The target is a CcdB family protein from Enterobacter.

Target sequence: MCFQFDVYRNPSNRTCEYQPYFMIIQHDYYDDLSTRLIVPLSYHNHLRGYSNAATPLVNLEFQTYFLNTANITHVETKNLIIRIMYVICAVQEAVFLQELMR

Starting binder sequence: PPRMSLTMDADSARGAARSIRAGYRRLRRESGISPEEVERYTSESLRSFLEFLREARRESERRRAQ

Structure prediction before any mutation:
């Protein structure tokens, strides 16, 4: 069962080199779909020239990744196999709900 | 378990909102989700994402206060 904010290893041998993980961003209410919307966690280096315009940073196990919201896509849930367990330990800025929903 | 921290500002959050909507629109074309469902799904995904960030901030502040 795949839940929002779960992180999985990218199963693609071709793309995992520069985006090793996916975070599920799809709301749990819609769990009857065979696919999930995901946000890739990408290495900083392959984003050269695209430095931080609206891209959140994620620190996972001493590595810094970009939460690549410019490349949200959907994947079949049957391909999301290896889950990375994590705990949240810091958020450096808060975004207020009212600002996003207007 | 591995620890995760997030850094997000208002511009990053607005970019995420645009990308989530685009993702549900692509799904609409492929799976028959109605335009009304795209907007509802987008809004609910953003709301839960913001609640996730707020809870993570509270947890971070609790850990620093200890």
């Amino acid at each position: 069962m795949c839940f929002q904010f779960d992180v999985y290893r990218n199963p693609s041998n071709r793309t995992c080199e520069y985006q090793p993980y996916f975070m599920i961003i799809q709301h749990d209410y819609y769990d009857d779909l065979s696919t999930r919307l995901i946000v890739p966690l990408s290495y900083h280096n392959h984003l050269r020239g695209y430095s931080n315009a609206a891209t959140p940073l994620v620190n996972l196990e001493f590595q810094t990744y970009f939460l690549n919201t410019a490349n949200i896509t959907h994947v079949e849930t049957k391909n999301l196999i290896i889950r990375i367990m994590y705990v949240i330990c810091a958020v450096q800025e808060a975004v207020f709900l009212q600002e996003l929903m207007r | 378990p591995p620890r995760m921290s997030l850094t997000m500002d208002a511009d990053s959050a607005r970019g995420a909102a645009r990308s989530i909507r685009a993702g549900y629109r692509r799904l609409r074309r492929e799976s028959g989700i109605s335009p009304e469902e795209v907007e509802r799904y987008t809004s609910e995904s953003l709301r839960s994402f913001l609640e996730f960030l707020r809870e993570a901030r509270r947890e971070s502040e609790r850990r620093r206060a200890q």

Nothing here was measured: every structure and every effect on binding is a model's prediction.

What is the effect of changing binder isoleucine 33 to valine and glutamate 44 to methionine? Unfavourable: predicted binding suffers. Position 33 sits in a loop and 44 in the second helix. The binder cannot be placed reliably before or after, so contacts offer no explanation. The starting design remains the template, the best design so far, on which each round builds.

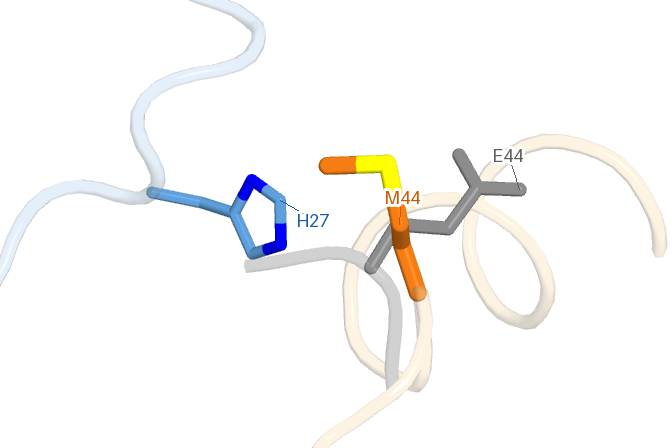
Glutamate 44 to methionine with target His27, the old binder laid onto the new pose, showing the old side chain in gray, the new in orange and target residues in blue. In every panel, a dashed line is a polar contact in that particular model; only those that persist from model to model count as bonds in the text.

Does changing serine 5 to arginine and phenylalanine 52 to asparagine compromise binding? Yes, the model expects weaker binding. These substitutions put a charge on the binder's strand and remove an aromatic ring from its second helix. With placement still uncertain, neither can be blamed, and both are dropped.

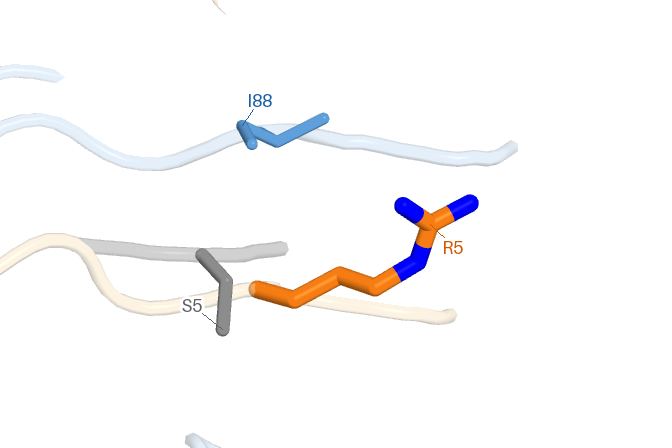
Serine 5 to arginine with target Ile88, the old binder laid onto the new pose.

If only improvements are worth making, does a variant with arginine 3 to leucine, serine 12 to glutamine and tyrosine 41 to arginine qualify? It qualifies; predicted binding goes up, and a credible pose emerges. On the binder's strand, Leu3 rests against target Val87 and Cys89, a natural setting for a hydrophobic side chain. Gln12, in the first helix, reaches target Ala54, Thr55 and Pro56 and hydrogen bonds to the Thr55 backbone. Arg41, in the second helix, lies against target Tyr30. Their separate contributions are unknown, and all three enter the template.

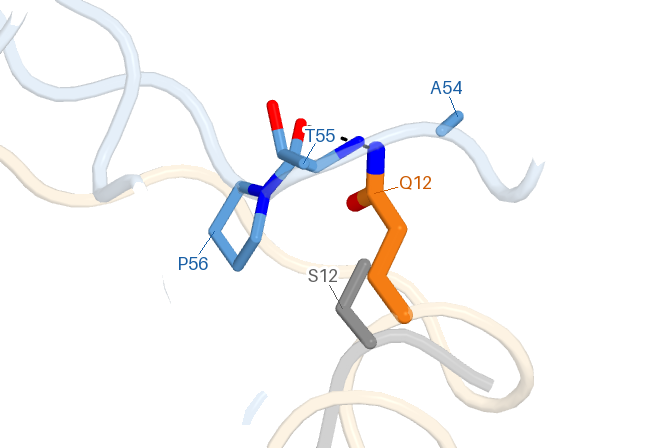
Serine 12 to glutamine with target Ala54, Thr55 and Pro56.

How does serine 5 to threonine affect binding? Favourably: computed binding improves. This strand position keeps its backbone hydrogen bond with target Asn59 and now touches target Val91, which binder Leu53 releases. Binder Leu6 gains backbone bonds with target Cys89 and Val91, and binder Ala56 gains one with target Ala90. Threonine's branched side chain favors an extended backbone, which may help the strands pair. Thr5 is carried forward.

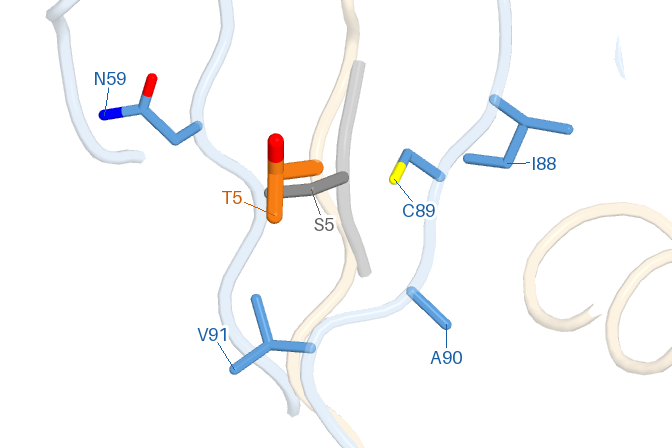
Serine 5 to threonine with target Asn59 and Ile88 through Val91.

Is binding compromised by leucine 3 to lysine, arginine 40 to phenylalanine and leucine 50 to phenylalanine? Yes, severely in the prediction, and the pose becomes unreliable. Binder Leu3 had covered target Val87 and Cys89, while in the second helix Leu50 met target Leu97 and Met101 and Arg40 only grazed target Tyr30. A charge at 3 or a rigid ring at 50 could suit those nonpolar patches poorly. The template stands.

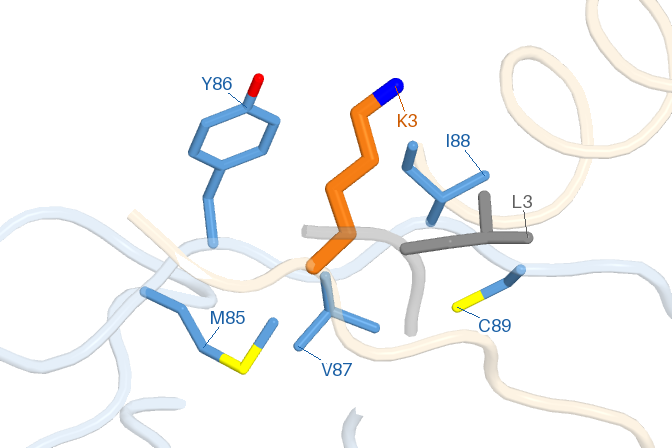
Leucine 3 to lysine with target Met85 through Cys89.

Would methionine 4 to tyrosine, leucine 6 to methionine and glutamine 12 to tryptophan earn a place on a shortlist of improvements? They would not; predicted binding falls sharply. Binder Met4 had nestled among target Val58, Leu60, Tyr86 and Ile88, and both strand residues had bonded to the target's backbone. The binder now shifts, and neither position holds a lasting contact. Trp12 finds target Pro56, Thr69 and the Ala54 backbone, evidently without compensating. Tyrosine may be too bulky for the methionine's pocket, though this round cannot isolate that. None is kept.

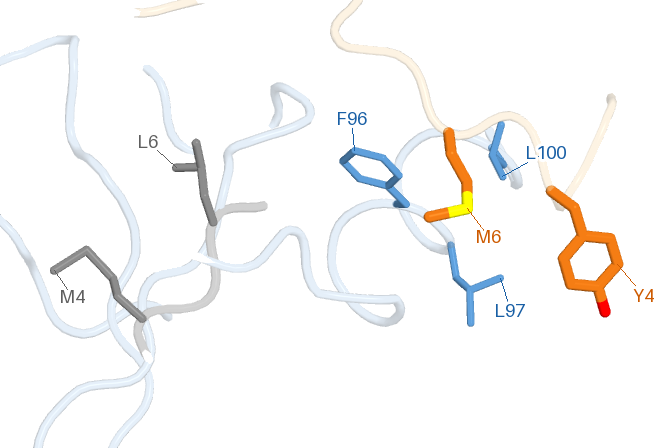
Methionine 4 to tyrosine and leucine 6 to methionine with target Phe96, Leu97 and Leu100, the old binder laid onto the new pose.

What do methionine 8 to valine, glutamate 44 to isoleucine and serine 45 to asparagine do to binding? They weaken it, according to the model. Loop residue 8 still touches target Pro56. Binder Ile44 stays against target His27 and Tyr30 but cannot make glutamate's hydrogen bond to Tyr30. Binder Asn45 keeps a bond to the His27 backbone, while the bond to target Gln4 disappears. Those lost polar links may account for the decline, and the template is unchanged.

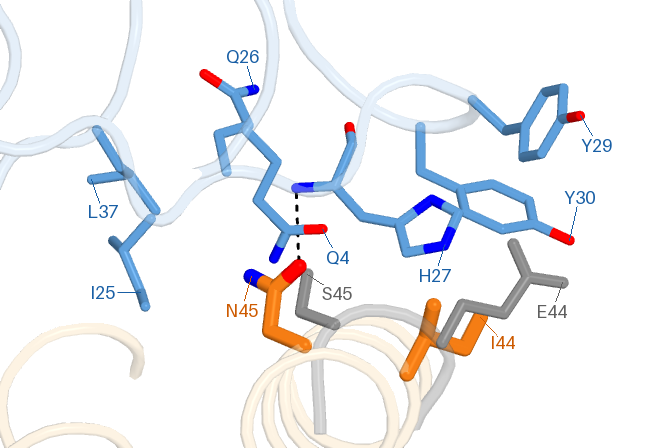
Serine 45 to asparagine and glutamate 44 to isoleucine with target residues including Gln4, His27 and Tyr30.

Does binding suffer with leucine 6 to isoleucine, tyrosine 24 to asparagine and leucine 27 to histidine? Yes, it is predicted to. The binder's strand slips by two residues, so position 6 pairs with target Val87 and Cys89 instead of Cys89 and Val91. In the first helix, Asn24 trades target Leu37 for backbone bonds to target Ile25 and His27, and position 27 moves from target His74 to Gln26. Making two hydrophobic helix residues more polar may have loosened the original seating. The variant is set aside.

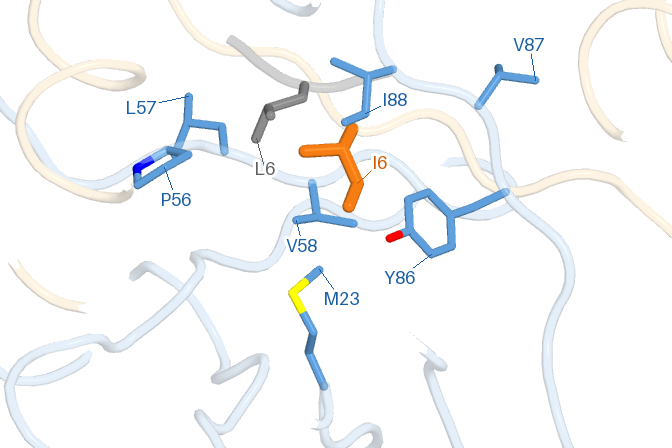
Leucine 6 to isoleucine with target residues including Val58, Tyr86, Val87 and Ile88.

On a budget that covers only gains, do leucine 3 to arginine, methionine 8 to leucine and glutamine 12 to serine qualify? They don't; modelled binding drops steeply, leaving no trustworthy pose. Binder residues 3 and 12 revert to their starting identities, giving up the leucine that covered target Val87 and Cys89 and the glutamine that reached the target's Thr55 backbone. Those reversals seem the likelier cause, but replacing binder Met8 beside target Pro56 could contribute. The template stays.

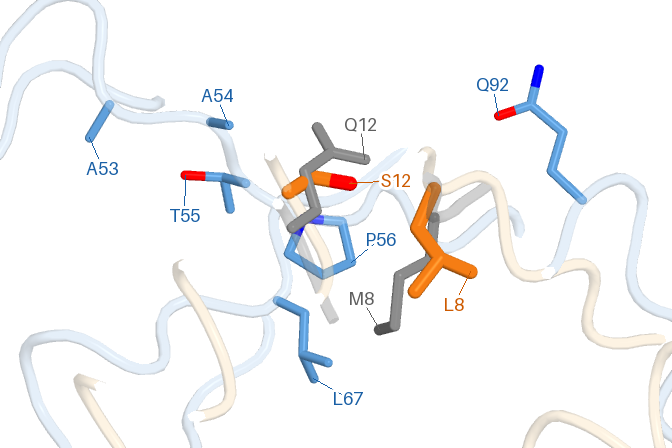
Glutamine 12 to serine and methionine 8 to leucine with target residues including Ala54, Thr55 and Pro56.

What is the effect of proline 1 to serine, leucine 6 to isoleucine and glutamine 12 to threonine? Neutral: predicted binding is essentially unaltered. Binder Ser1 only brushes target Val87, where proline also met Met85 and Tyr86. Binder Thr12 stays beside target Ala54 through Pro56 without the hydrogen bond. Binder Ile6 preserves the strand pairing and adds contact with target Ile88, so isoleucine need not cause slippage. Gains and losses may cancel, and nothing is carried forward.

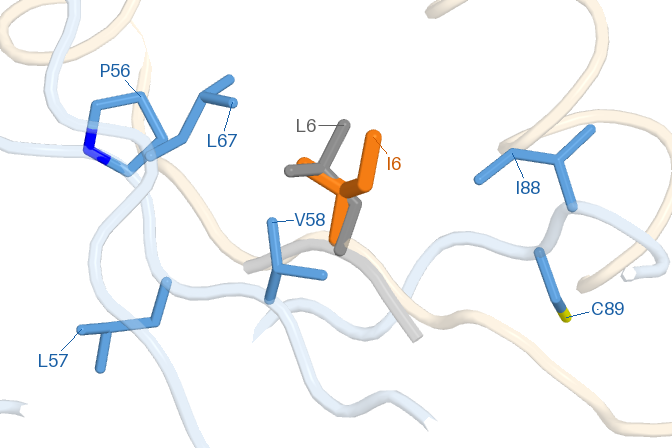
Leucine 6 to isoleucine with target residues including Val58, Ile88 and Cys89.

Does leucine 6 to glutamate compromise binding? Yes, the computed loss is large, and the binder can no longer be placed with confidence. Leu6 had paired through its backbone with target Cys89 and Val91. Glutamate has the same backbone, but its charge would probably be buried near target Val58 and Ile88, with nothing to replace the surrounding water. The template keeps leucine.

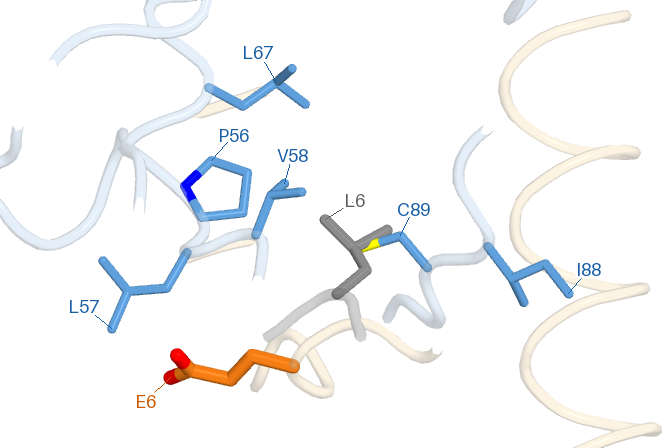
Leucine 6 to glutamate with target residues including Val58, Ile88 and Cys89.

If a variant must improve binding to be made, does threonine 7 to aspartate with serine 45 to aspartate pass? It passes; binding is expected to rise. On the binder's strand, Asp7 keeps its backbone bond with target Leu57, touches Leu57 and Val91, and turns a simple contact with target Gln92 into a hydrogen bond. Binder Asp45 gives up target Gln4 but lies against Gln26 and His27, still bonded to the His27 backbone. Short acidic side chains plausibly suit these polar neighbours. Both join the template, with the credit undivided.

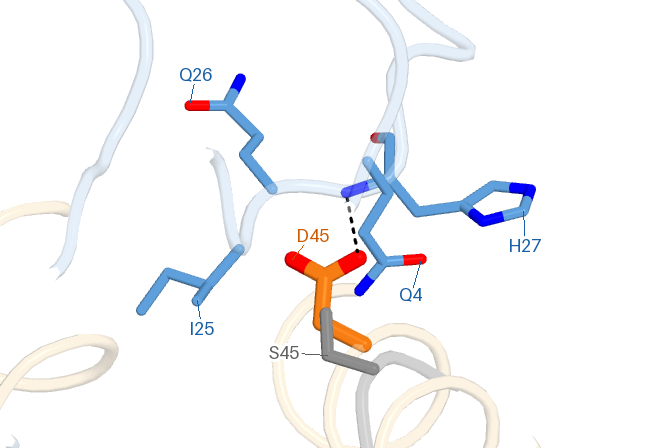
Serine 45 to aspartate with target Gln4, Ile25, Gln26 and His27.

How do leucine 3 to arginine, aspartate 7 to threonine and arginine 41 to tyrosine affect binding? Very unfavourably, the model predicts. Binder Arg3 retains target Cys89 but loses Val87. Binder Thr7 holds only its backbone bond with target Leu57, forfeiting the Gln92 bond. Binder Tyr41 meets target Tyr30 as arginine did, so the strand substitutions look more suspect. All three are discarded.

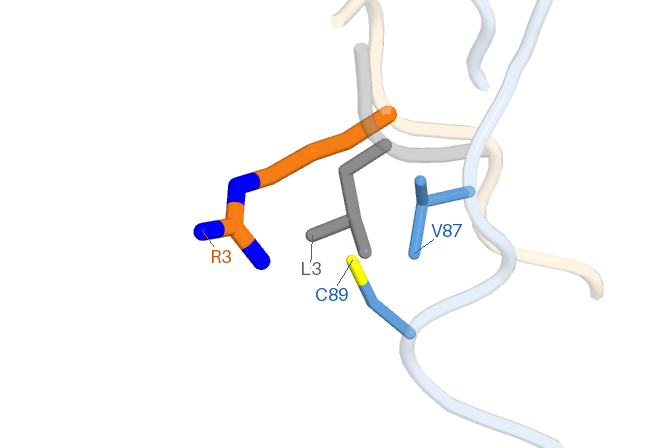
Leucine 3 to arginine with target Val87 and Cys89.

Is binding harmed by leucine 3 to arginine, methionine 8 to isoleucine and isoleucine 20 to alanine? Yes, predicted binding is much weaker. The pose moves, and binder Arg3 leaves target Val87 and Cys89 to skim Asn59 through Glu61 and Met85. Binder Ile8 still meets target Pro56, but Ala20, in the first helix, scarcely reaches target Thr69 and Ile72, which isoleucine had covered. Lost hydrophobic contact at 3 and 20 is a plausible cause. The template holds.

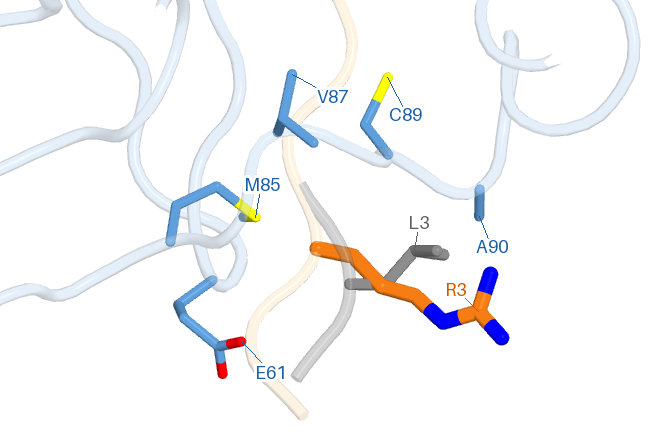
Leucine 3 to arginine with target residues including Glu61, Met85, Val87 and Cys89.

Would aspartate 7 to threonine, tyrosine 24 to tryptophan and serine 48 to aspartate merit a budget reserved for improvements? They would not; computed binding goes down. Binder Thr7 again lacks the bond to target Gln92. Binder Trp24 keeps target Leu37 and meets Gln26, but loses tyrosine's bond to the Ile25 backbone. In the second helix, Asp48 preserves serine's bonds to target Gln4 and His27. The missing bonds at 7 and 24 may explain the result, and none is adopted.

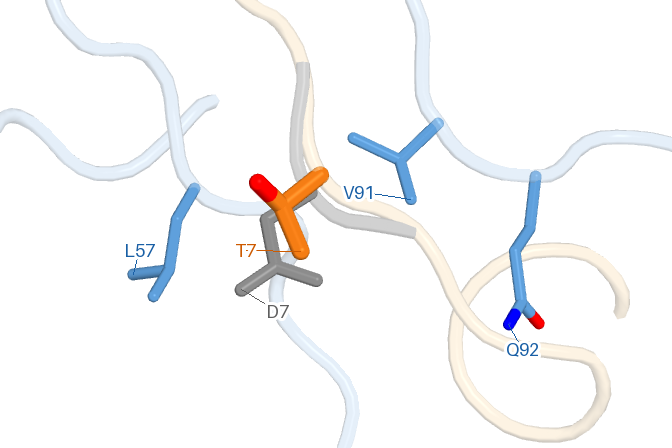
Aspartate 7 to threonine with target Leu57, Val91 and Gln92.

What happens to binding with leucine 6 to isoleucine, serine 19 to asparagine and serine 31 to leucine? It improves, in the prediction. Binder Ile6 keeps the strand pairing and fits against target Val58 and Ile88. In the first helix, Asn19 adds a hydrogen bond to target Thr69 and contact with Ala70, while Leu31 reaches target His74 where serine had no stable partner. Binder Arg26 and Glu30 gain bonds to the target's Ile72 backbone and His74 respectively, although binder Tyr24 loses target Ile25. Since Ile6 also appeared in weaker and neutral variants, the helix substitutions may matter here. All three enter the template.

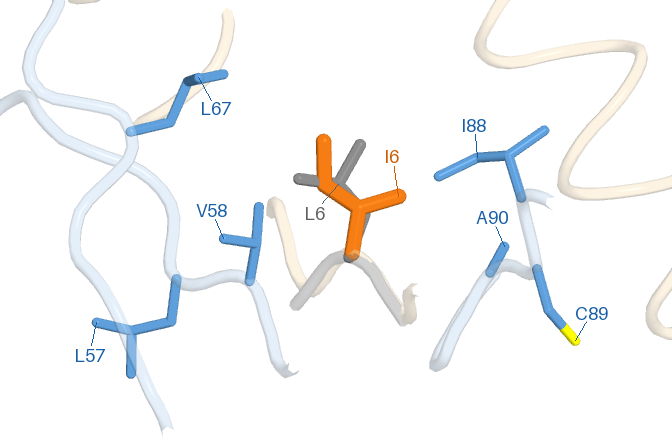
Leucine 6 to isoleucine with target residues including Val58, Ile88 and Cys89.

Do aspartate 11 to glutamate, glycine 23 to serine and leucine 27 to threonine compromise binding? No, predicted binding is about the same. All lie in the binder's first helix, where position 11 stays clear of the target. Ser23 newly touches target Ile72, and both Ser23 and Thr27 hydrogen bond to target His74. However, Thr27 lacks leucine's contacts with target Ile72 and Thr73, and binder residues 6 and 7 lose their bonds to target Cys89, Val91 and Gln92. The exchange appears even, so the template is retained.

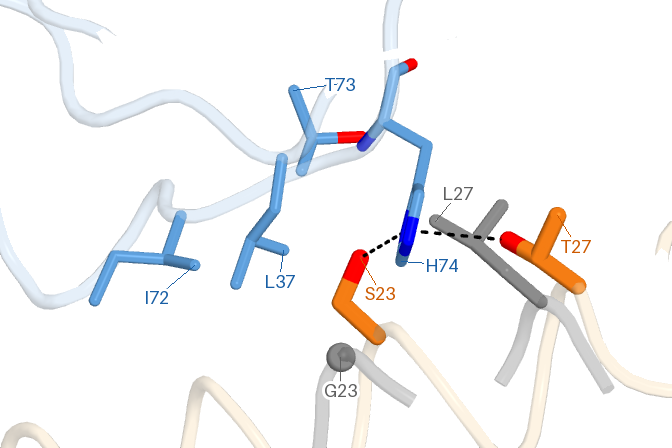
Leucine 27 to threonine and glycine 23 to serine with target Leu37, Ile72, Thr73 and His74, the old binder laid onto the new pose.

Which design comes out best? The template from round 16, which has a confidently modelled interface and is predicted to bind far better than the start.

Final binder sequence: PPLMTIDMDADQARGAARNIRAGYRRLRRELGISPEEVERRTSEDLRSFLEFLREARRESERRRAQ

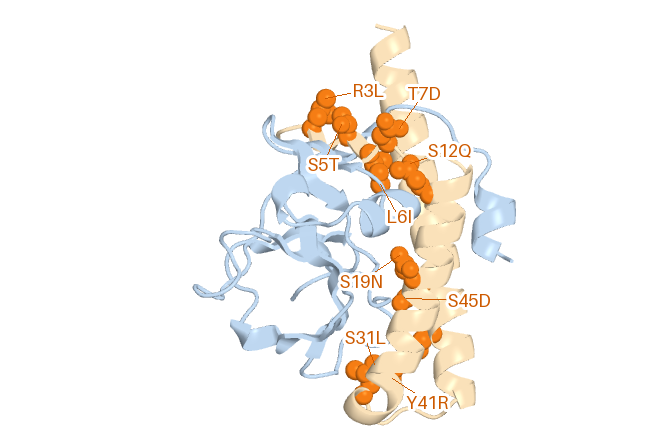
The final complex, with the target in pale blue, the binder in pale orange and side chains that differ from the start as orange spheres.

What does this target want from a binder? The predictions favor a strand that pairs with target Leu57 and Asn59 on one side and Val87 through Val91 on the other. Along that strand they favor leucine at 3, methionine at 4, threonine at 5, isoleucine or leucine at 6, and aspartate at 7 for target Gln92.

In the binder's first helix, the favored design uses Ile20, Tyr24, Leu27 and Leu31 to cover target Ile25, Leu37 and Ile72 through His74, with Gln12 and Asn19 bonding to target Thr55 and Thr69. In the second, polar Glu44, Asp45 and Ser48 meet target Gln4, His27 and Tyr30. Hydrophobic Phe49, Leu50 and Phe52, whose separate roles are untested, cover a surface including target Phe5, Met23 and Leu100.

The predictions argue most directly against glutamate at binder position 6. They also disfavor lysine or arginine at 3, present in four heavy losses though never alone. More tentatively, they warn against a bulky ring at 4, a shortened side chain at 20, and giving up the hydrogen bonds at 7 and 44.